Substitutions in a nanobody against the protease Prp

The target is the ribosomal processing cysteine protease Prp: MIRAVFGRDRVTVMGHAGYAPKGQDIVCAAASALVFALIGSLRQEENLREVVIRPGYVTAAAKGPCRAELELVRCGLAQLAAQYPQCVEVEGNCR

The starting nanobody, numbered sequentially along its chain, is: QVQLVESGGGLVQPGRSLRLSCAASGYTVSLGRTAWYRQAPGKQRELVASIYPNGGTEYADSVKGRFTISRDNGKNTVYLQMNSLKPEDTAVYYCNVYSPDYWGQGTQVTVSS

Predicted starting complex, target first:
Amino acid sequence: MIRAVFGRDRVTVMGHAGYAPKGQDIVCAAASALVFALIGSLRQEENLREVVIRPGYVTAAAKGPCRAELELVRCGLAQLAAQYPQCVEVEGNCR
Amino acid sequence: QVQLVESGGGLVQPGRSLRLSCAASGYTVSLGRTAWYRQAPGKQRELVASIYPNGGTEYADSVKGRFTISRDNGKNTVYLQMNSLKPEDTAVYYCNVYSPDYWGQGTQVTVSS
Repeated sequence: MIRAVFGRDRVTVMGHAGYAPKGQDIVCAAASALVFALIGSLRQEENLREVVIRPGYVTAAAKGPCRAELELVRCGLAQLAAQYPQCVEVEGNCR
Repeated sequence: QVQLVESGGGLVQPGRSLRLSCAASGYTVSLGRTAWYRQAPGKQRELVASIYPNGGTEYADSVKGRFTISRDNGKNTVYLQMNSLKPEDTAVYYCNVYSPDYWGQGTQVTVSS
């Protein structure tokens, strides 16, 4: 299961979806794309304070305002969680 | 709360077959990864087979062609069909549904003359 935890200025994404074998897991691919888009957007805006990337773990934290970007990513992950129960879980909010 | 109950282990002669069962509660086997692991005395626990929500399967090289993982969604149960059993297959077999979160108590498989 992927577990995504949202805060006001950050998100942490842990685990693996376990939807399909390695190289076939479209749920992991979709979740990764959302997180990479967030990191890329924050970096382009010079708003990235912290990023940690390791196997099965990603944290990204902003320097300043980022609610719109975090809400976009949270909405996408929440849609994945609804479509693939027991593969994705979303906790917290961006307030 | 997740519970996993393994059954179907026993003592069998080489070349025979066994079918292990993993009955799940608090977890839907069709919606997540389920795996069989085994641990022989003095060895590390090793992955034997996995089944995924999309129906994909994976096997350890040592069991390919002999073991088959499957599931019955109506019974919420995952199976391991073990054919052509060898003494090297002797181990405690464990069912796992979250790595490393939930494990069954295990079922003993002994392959001996």

Nothing here was tested at the bench; all structures and effects on binding are computed.

What do G32→R and R33→A do in the nanobody's CDR1? G32 grazes target G18 and Q86, and R33 rests against G18. Predicted affinity is about the same, so the starting design remains the parent on which variants are built. R32 reaches Q86 and binder T28 gains a hydrogen bond to it, but A33 only brushes G18 and binder Y27 leaves Q86. These changes may cancel.

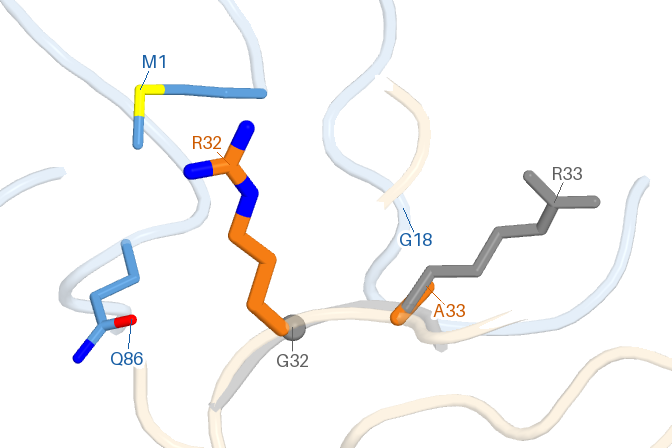
G32→R and R33→A near target M1, G18 and Q86, with old side chains gray, new ones orange and target residues blue. The close-ups each come from a single predicted structure, whose polar contacts are dashed; some don't hold up in repeat predictions, and the text doesn't count them.

What about G32→P alone, at the same light contact with target G18 and Q86? Predicted binding hardly changes, and the parent stays. Binder P53 gains contact with Q86 while Y27, T28 and L31 lose theirs, so the contacts do not explain the even result.

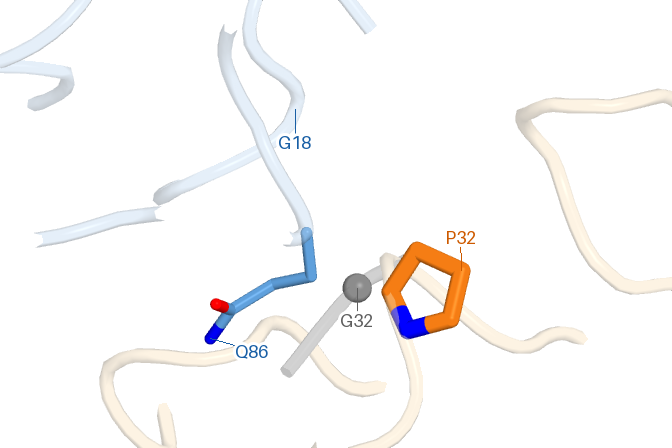
G32→P near target G18 and Q86.

How do G56→Y in CDR2 and Y98→H in CDR3 fare? The old residues skim target P21 and M1, respectively. The pair is predicted to weaken binding greatly. The variant cannot be placed reliably on the target, and neither substitution can be singled out.

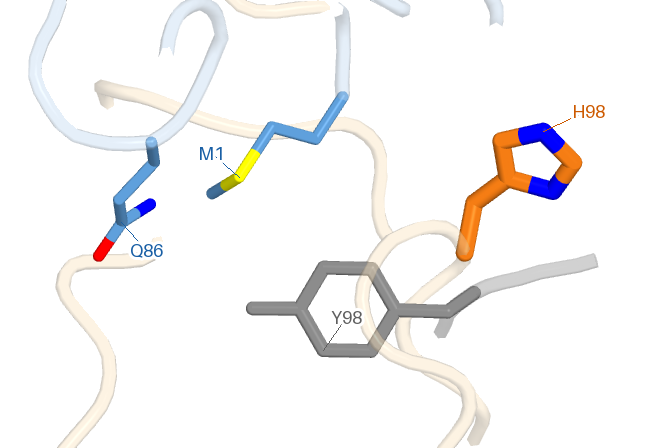
Y98→H near target M1 and Q86.

What follows from P53→Y and N54→T in CDR2? P53 lies against target Y19, while N54 touches Y19 and A20 and shares a backbone hydrogen bond with Y19. Predicted affinity rises, and this variant becomes the parent. Y53 forms backbone hydrogen bonds with target G18 and Y19 and also reaches Y84 and C87. T54 adds a hydrogen bond to the Y19 backbone, and binder L31 gains a backbone bond to target Q86. Replacing proline frees a backbone NH, which plausibly helps the loops pair, though either substitution could contribute.

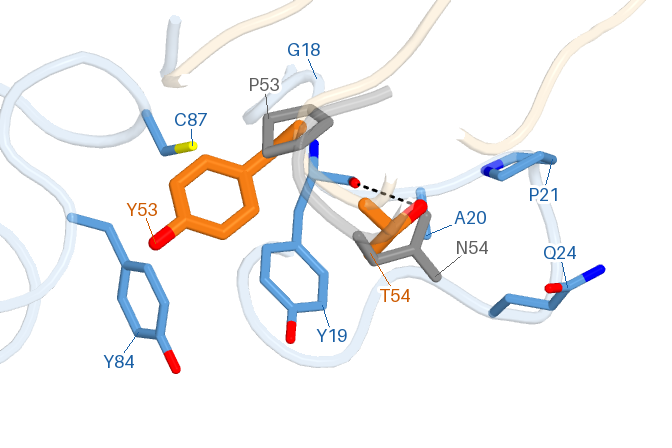
P53→Y and N54→T near target G18, Y19, A20, Y84 and C87.

How does CDR3 respond to Y98→V and S99→M? In this parent, Y98 contacts target H16 and S99 contacts target M1. The result is a large predicted loss, with no dependable model of the complex. Losing the aromatic ring or enlarging the serine could each be responsible.

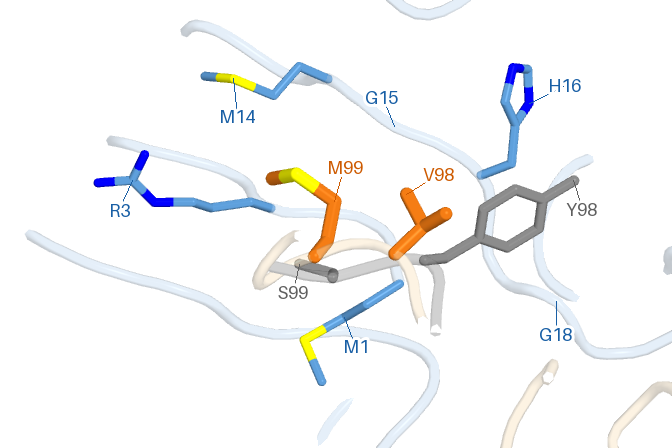
Y98→V and S99→M near target M1, R3 and H16.

What happens with Y27→H and Y53→N? Y27 leans on target Q86, and Y53 bonds to the target's G18 and Y19 backbone while touching Y19, Y84 and C87. Predicted affinity falls steeply, and the binding mode becomes uncertain. Both replacements are smaller and more polar, so lost nonpolar surface is one possible cause.

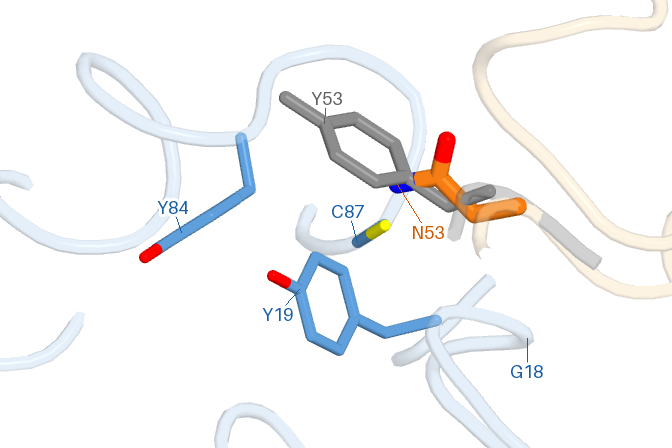
Y53→N near target G18, Y19, Y84 and C87.

What does S99→F do by itself, where the serine meets target M1? It is computed to be strongly unfavorable. F99 still touches M1, so no lost contact explains this; the ring may be too bulky for the site.

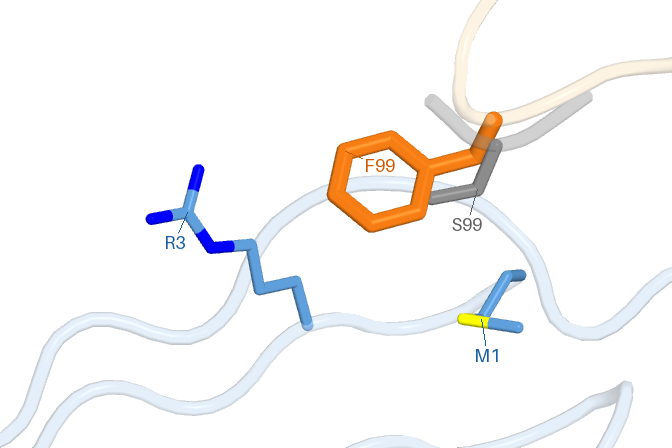
S99→F near target M1 and R3.

And S99→Y, at that same contact with target M1? Predicted affinity is lower than the parent's, though the drop is smaller than with phenylalanine. Y99 keeps M1 and also touches and hydrogen-bonds to target E89. Its hydroxyl may repay part of the cost of a large ring.

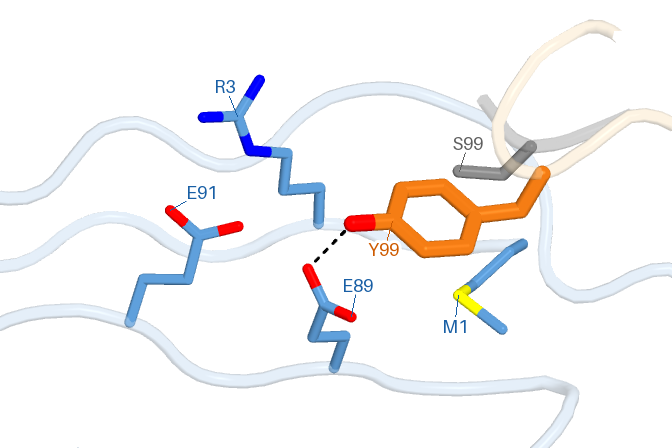
S99→Y near target M1, R3, E89 and E91.

What is the effect of Y53→V, given that the tyrosine touches target Y19, Y84 and C87? It is predicted to strengthen binding, and the variant takes over as parent. V53 keeps both backbone bonds and the Y19 contact, but gives up Y84 and C87, and binder L31 loses its bond to target Q86. The ring's extra reach appears dispensable, and a β-branched residue may better suit the backbone pairing.

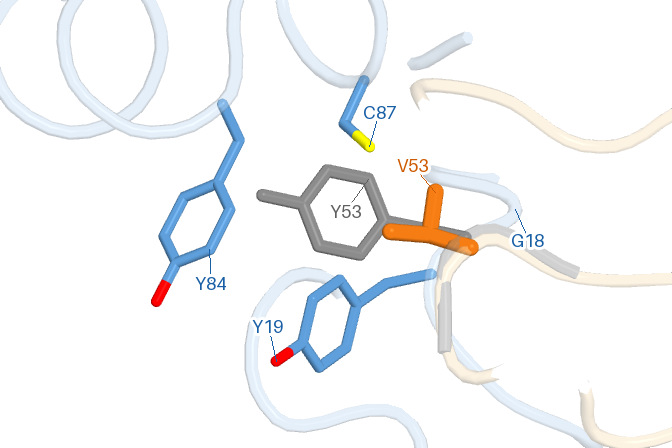
Y53→V near target G18, Y19, Y84 and C87.

Where do Y27→F and E58→D lead? Y27 sits against target Q86, while E58 in CDR2 touches target P21 and hydrogen-bonds to the backbone of target K22. Together they give a predicted gain and are carried forward in a new parent. F27 stays on Q86, whereas the shorter D58 loses the K22 bond and only grazes P21. The contacts offer no clear reason, and the credit cannot be divided.

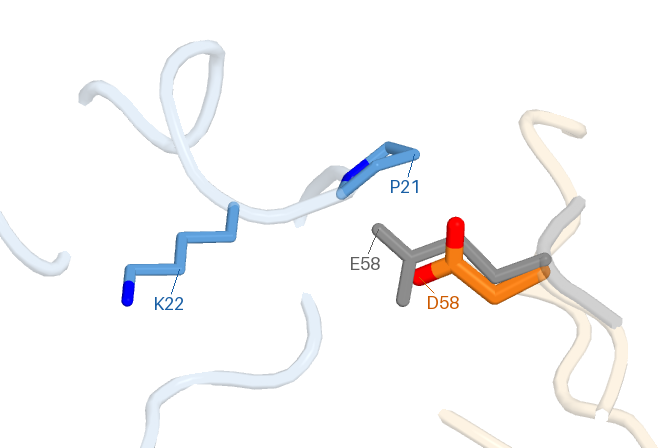
E58→D near target P21 and K22.

What comes of V53→A and T54→N? V53 bonds to the backbone of target G18 and Y19, and T54 bonds twice to Y19 and touches A20. Predicted affinity falls. The backbone-to-backbone bonds survive, but N54 lacks threonine's additional bond to Y19. That loss, or alanine's smaller nonpolar surface, may be the cause.

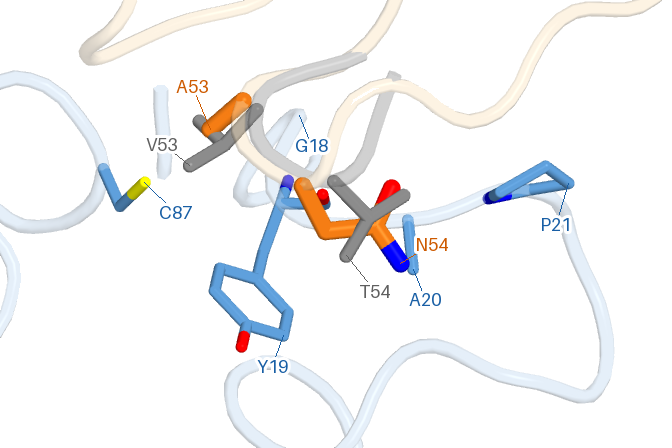
V53→A and T54→N near target G18, Y19, A20 and P21.

How do V53→P and D58→E compare with the parent? V53 pairs with target G18 and Y19, and D58 lightly meets target P21. The combination is computed to be very unfavorable. E58 sits closer against P21, but P53 makes neither backbone bond, and binder T54 loses its extra bond to Y19. Proline's missing NH is a likely culprit, although it is not tested alone.

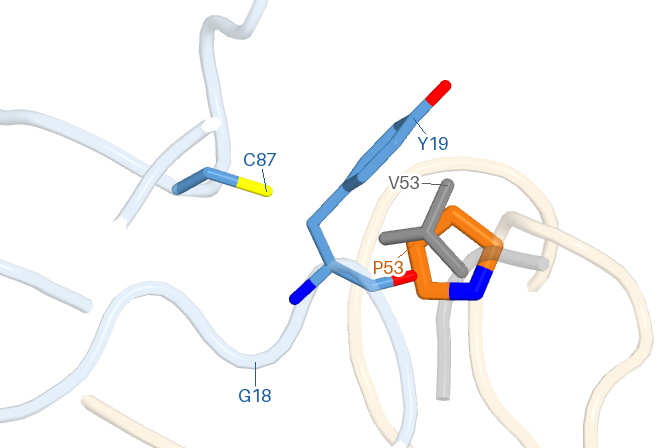
V53→P near target G18, Y19 and C87.

What if F27→L is combined with T54→S? F27 contacts target Q86, and T54 contacts target Y19 and A20. Predicted affinity is far lower, and no trustworthy placement emerges. Leucine lacks the flat ring, and serine keeps a hydroxyl but lacks threonine's methyl, so either shape change may matter.

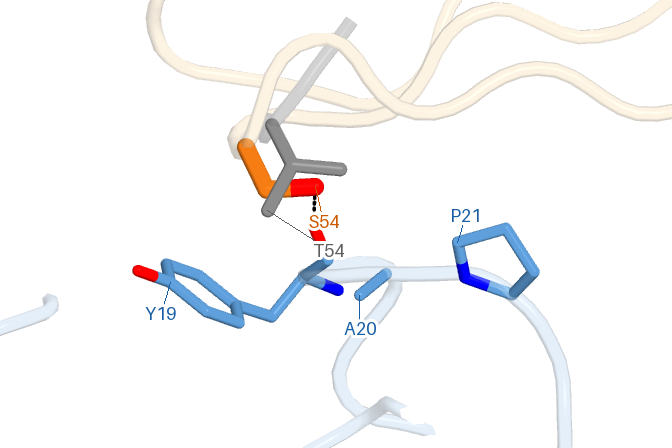
T54→S near target Y19, A20 and P21.

What do T28→E and G32→A bring to CDR1? T28 makes a backbone hydrogen bond to target Q86, and G32 lies at the fringe of target G18 and Q86. A large predicted loss follows, with the docking left uncertain. Position 32 accepted arginine and proline in an earlier parent, which casts some suspicion on the new charge at 28.

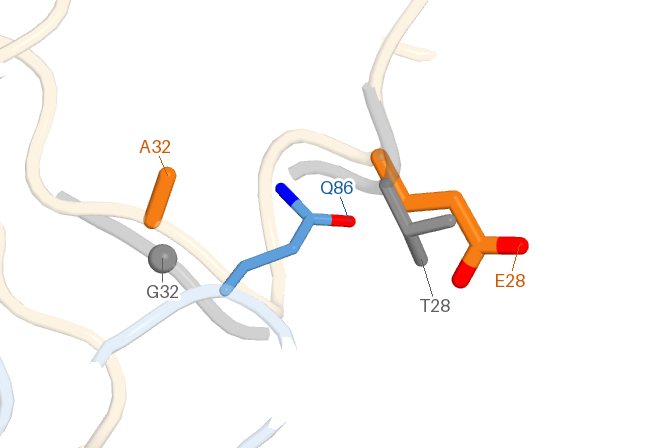
T28→E and G32→A near target Q86.

How about T28→A with D58→E? T28 bonds through its backbone to target Q86, while D58 just brushes target P21. The pair is predicted to weaken binding. A28 keeps the bond and E58 makes fuller contact with P21, so the contacts leave the loss unexplained.

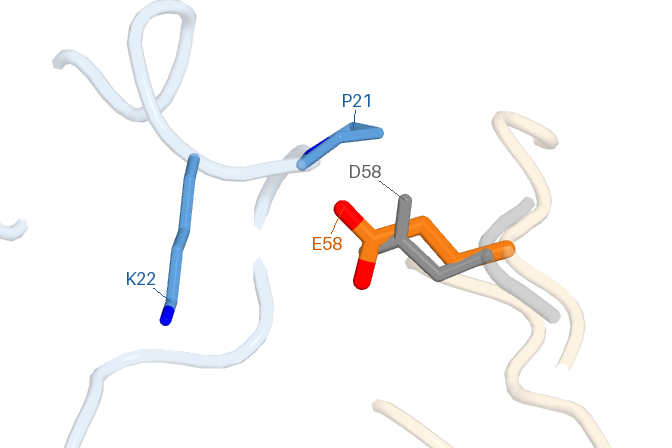
D58→E near target P21 and K22.

What does L31→N change in CDR1, where the leucine rests on target Q86? Predicted affinity drops sharply. N31 still touches Q86, which suggests that the nature of the contact matters: a polar amide costs more to take out of water than leucine's hydrocarbon.

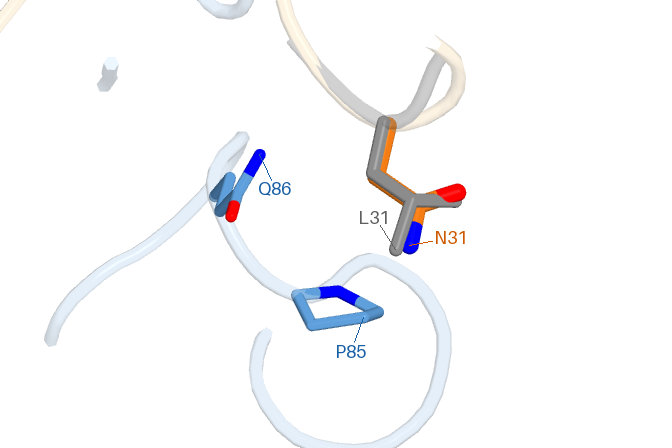
L31→N near target P85 and Q86.

What results from F27→N and T28→Q? F27 meets target Q86 with its ring, and T28 with a backbone bond. Binding is predicted to be much weaker, and the model settles on no reliable arrangement. As with histidine and leucine at 27, removing the six-membered ring may hurt, but a second substitution accompanies it each time.

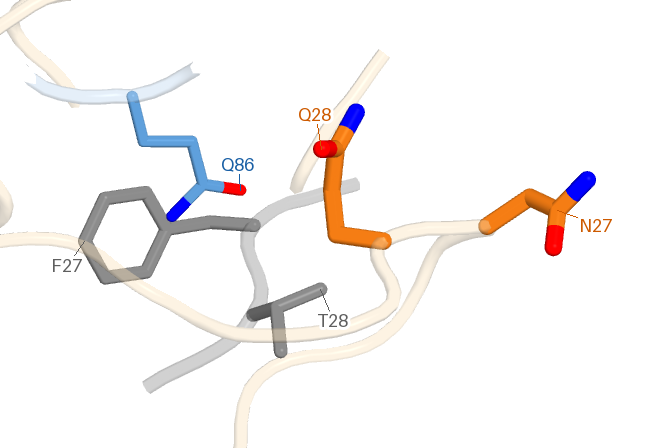
F27→N and T28→Q near target Q86, with the variant laid onto the parent's pose.

How do L31→K and V53→P act together? L31 lies against target Q86, and V53 bonds to target G18 and Y19. They produce a heavy predicted loss. K31 only skims target Q86 and C87, P53 again forfeits the backbone bonds, and binder T54 loses its extra bond to Y19. Both the nonpolar contact and the loop pairing probably suffer.

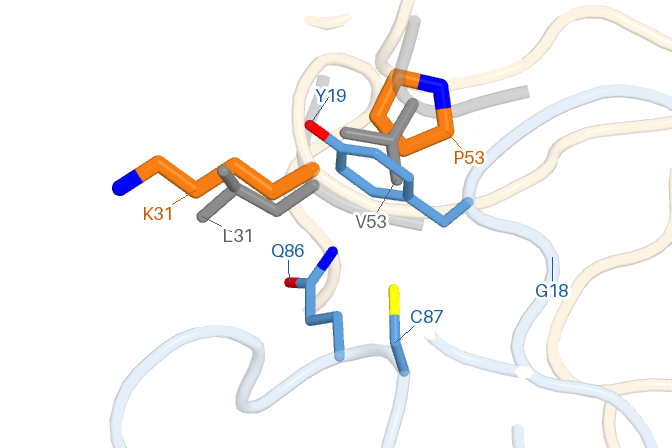
L31→K and V53→P near target G18, Y19, Q86 and C87.

The best design overall carries Y27→F, P53→V, N54→T and E58→D. Its predicted affinity is far higher than that of the start, and its interface is modelled with confidence. Its sequence is: QVQLVESGGGLVQPGRSLRLSCAASGFTVSLGRTAWYRQAPGKQRELVASIYVTGGTDYADSVKGRFTISRDNGKNTVYLQMNSLKPEDTAVYYCNVYSPDYWGQGTQVTVSS

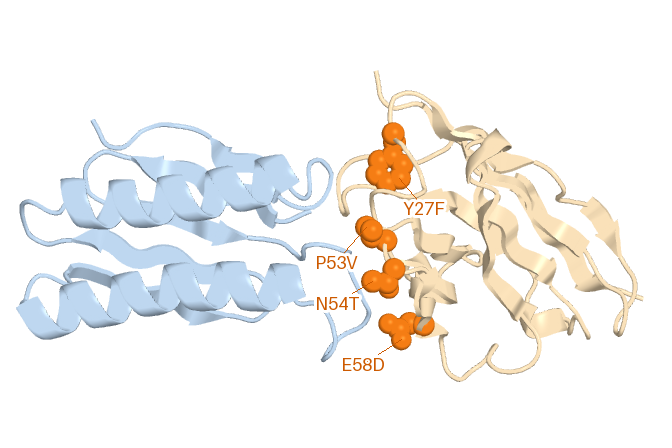
The final complex, with the target pale blue, the binder pale orange and side chains that differ from the start as orange spheres.

Against this target, the predictions favor a CDR2 that pairs with the target backbone at G18 and Y19. That means a compact nonpolar residue with a free NH at binder position 53, preferably valine, and threonine at 54, while binder Y52 covers target G18 through P21. Around target Q86, they favor an aromatic ring at binder 27, threonine at 28 and nonpolar leucine at 31. Aspartate at 58 belongs to the best combination, though its own contribution is unknown.

In CDR3, the predictions favor keeping Y98, which meets target M1 and Q86, and a small serine at 99. Binder D101 forms a salt bridge with target R3 and R33 touches target G18, but neither is varied alone. The choices to avoid are proline at 53, polar or charged residues at 31 and bulky rings at 99; losing the ring at 27 or 98 is also suspect, on evidence from paired substitutions only.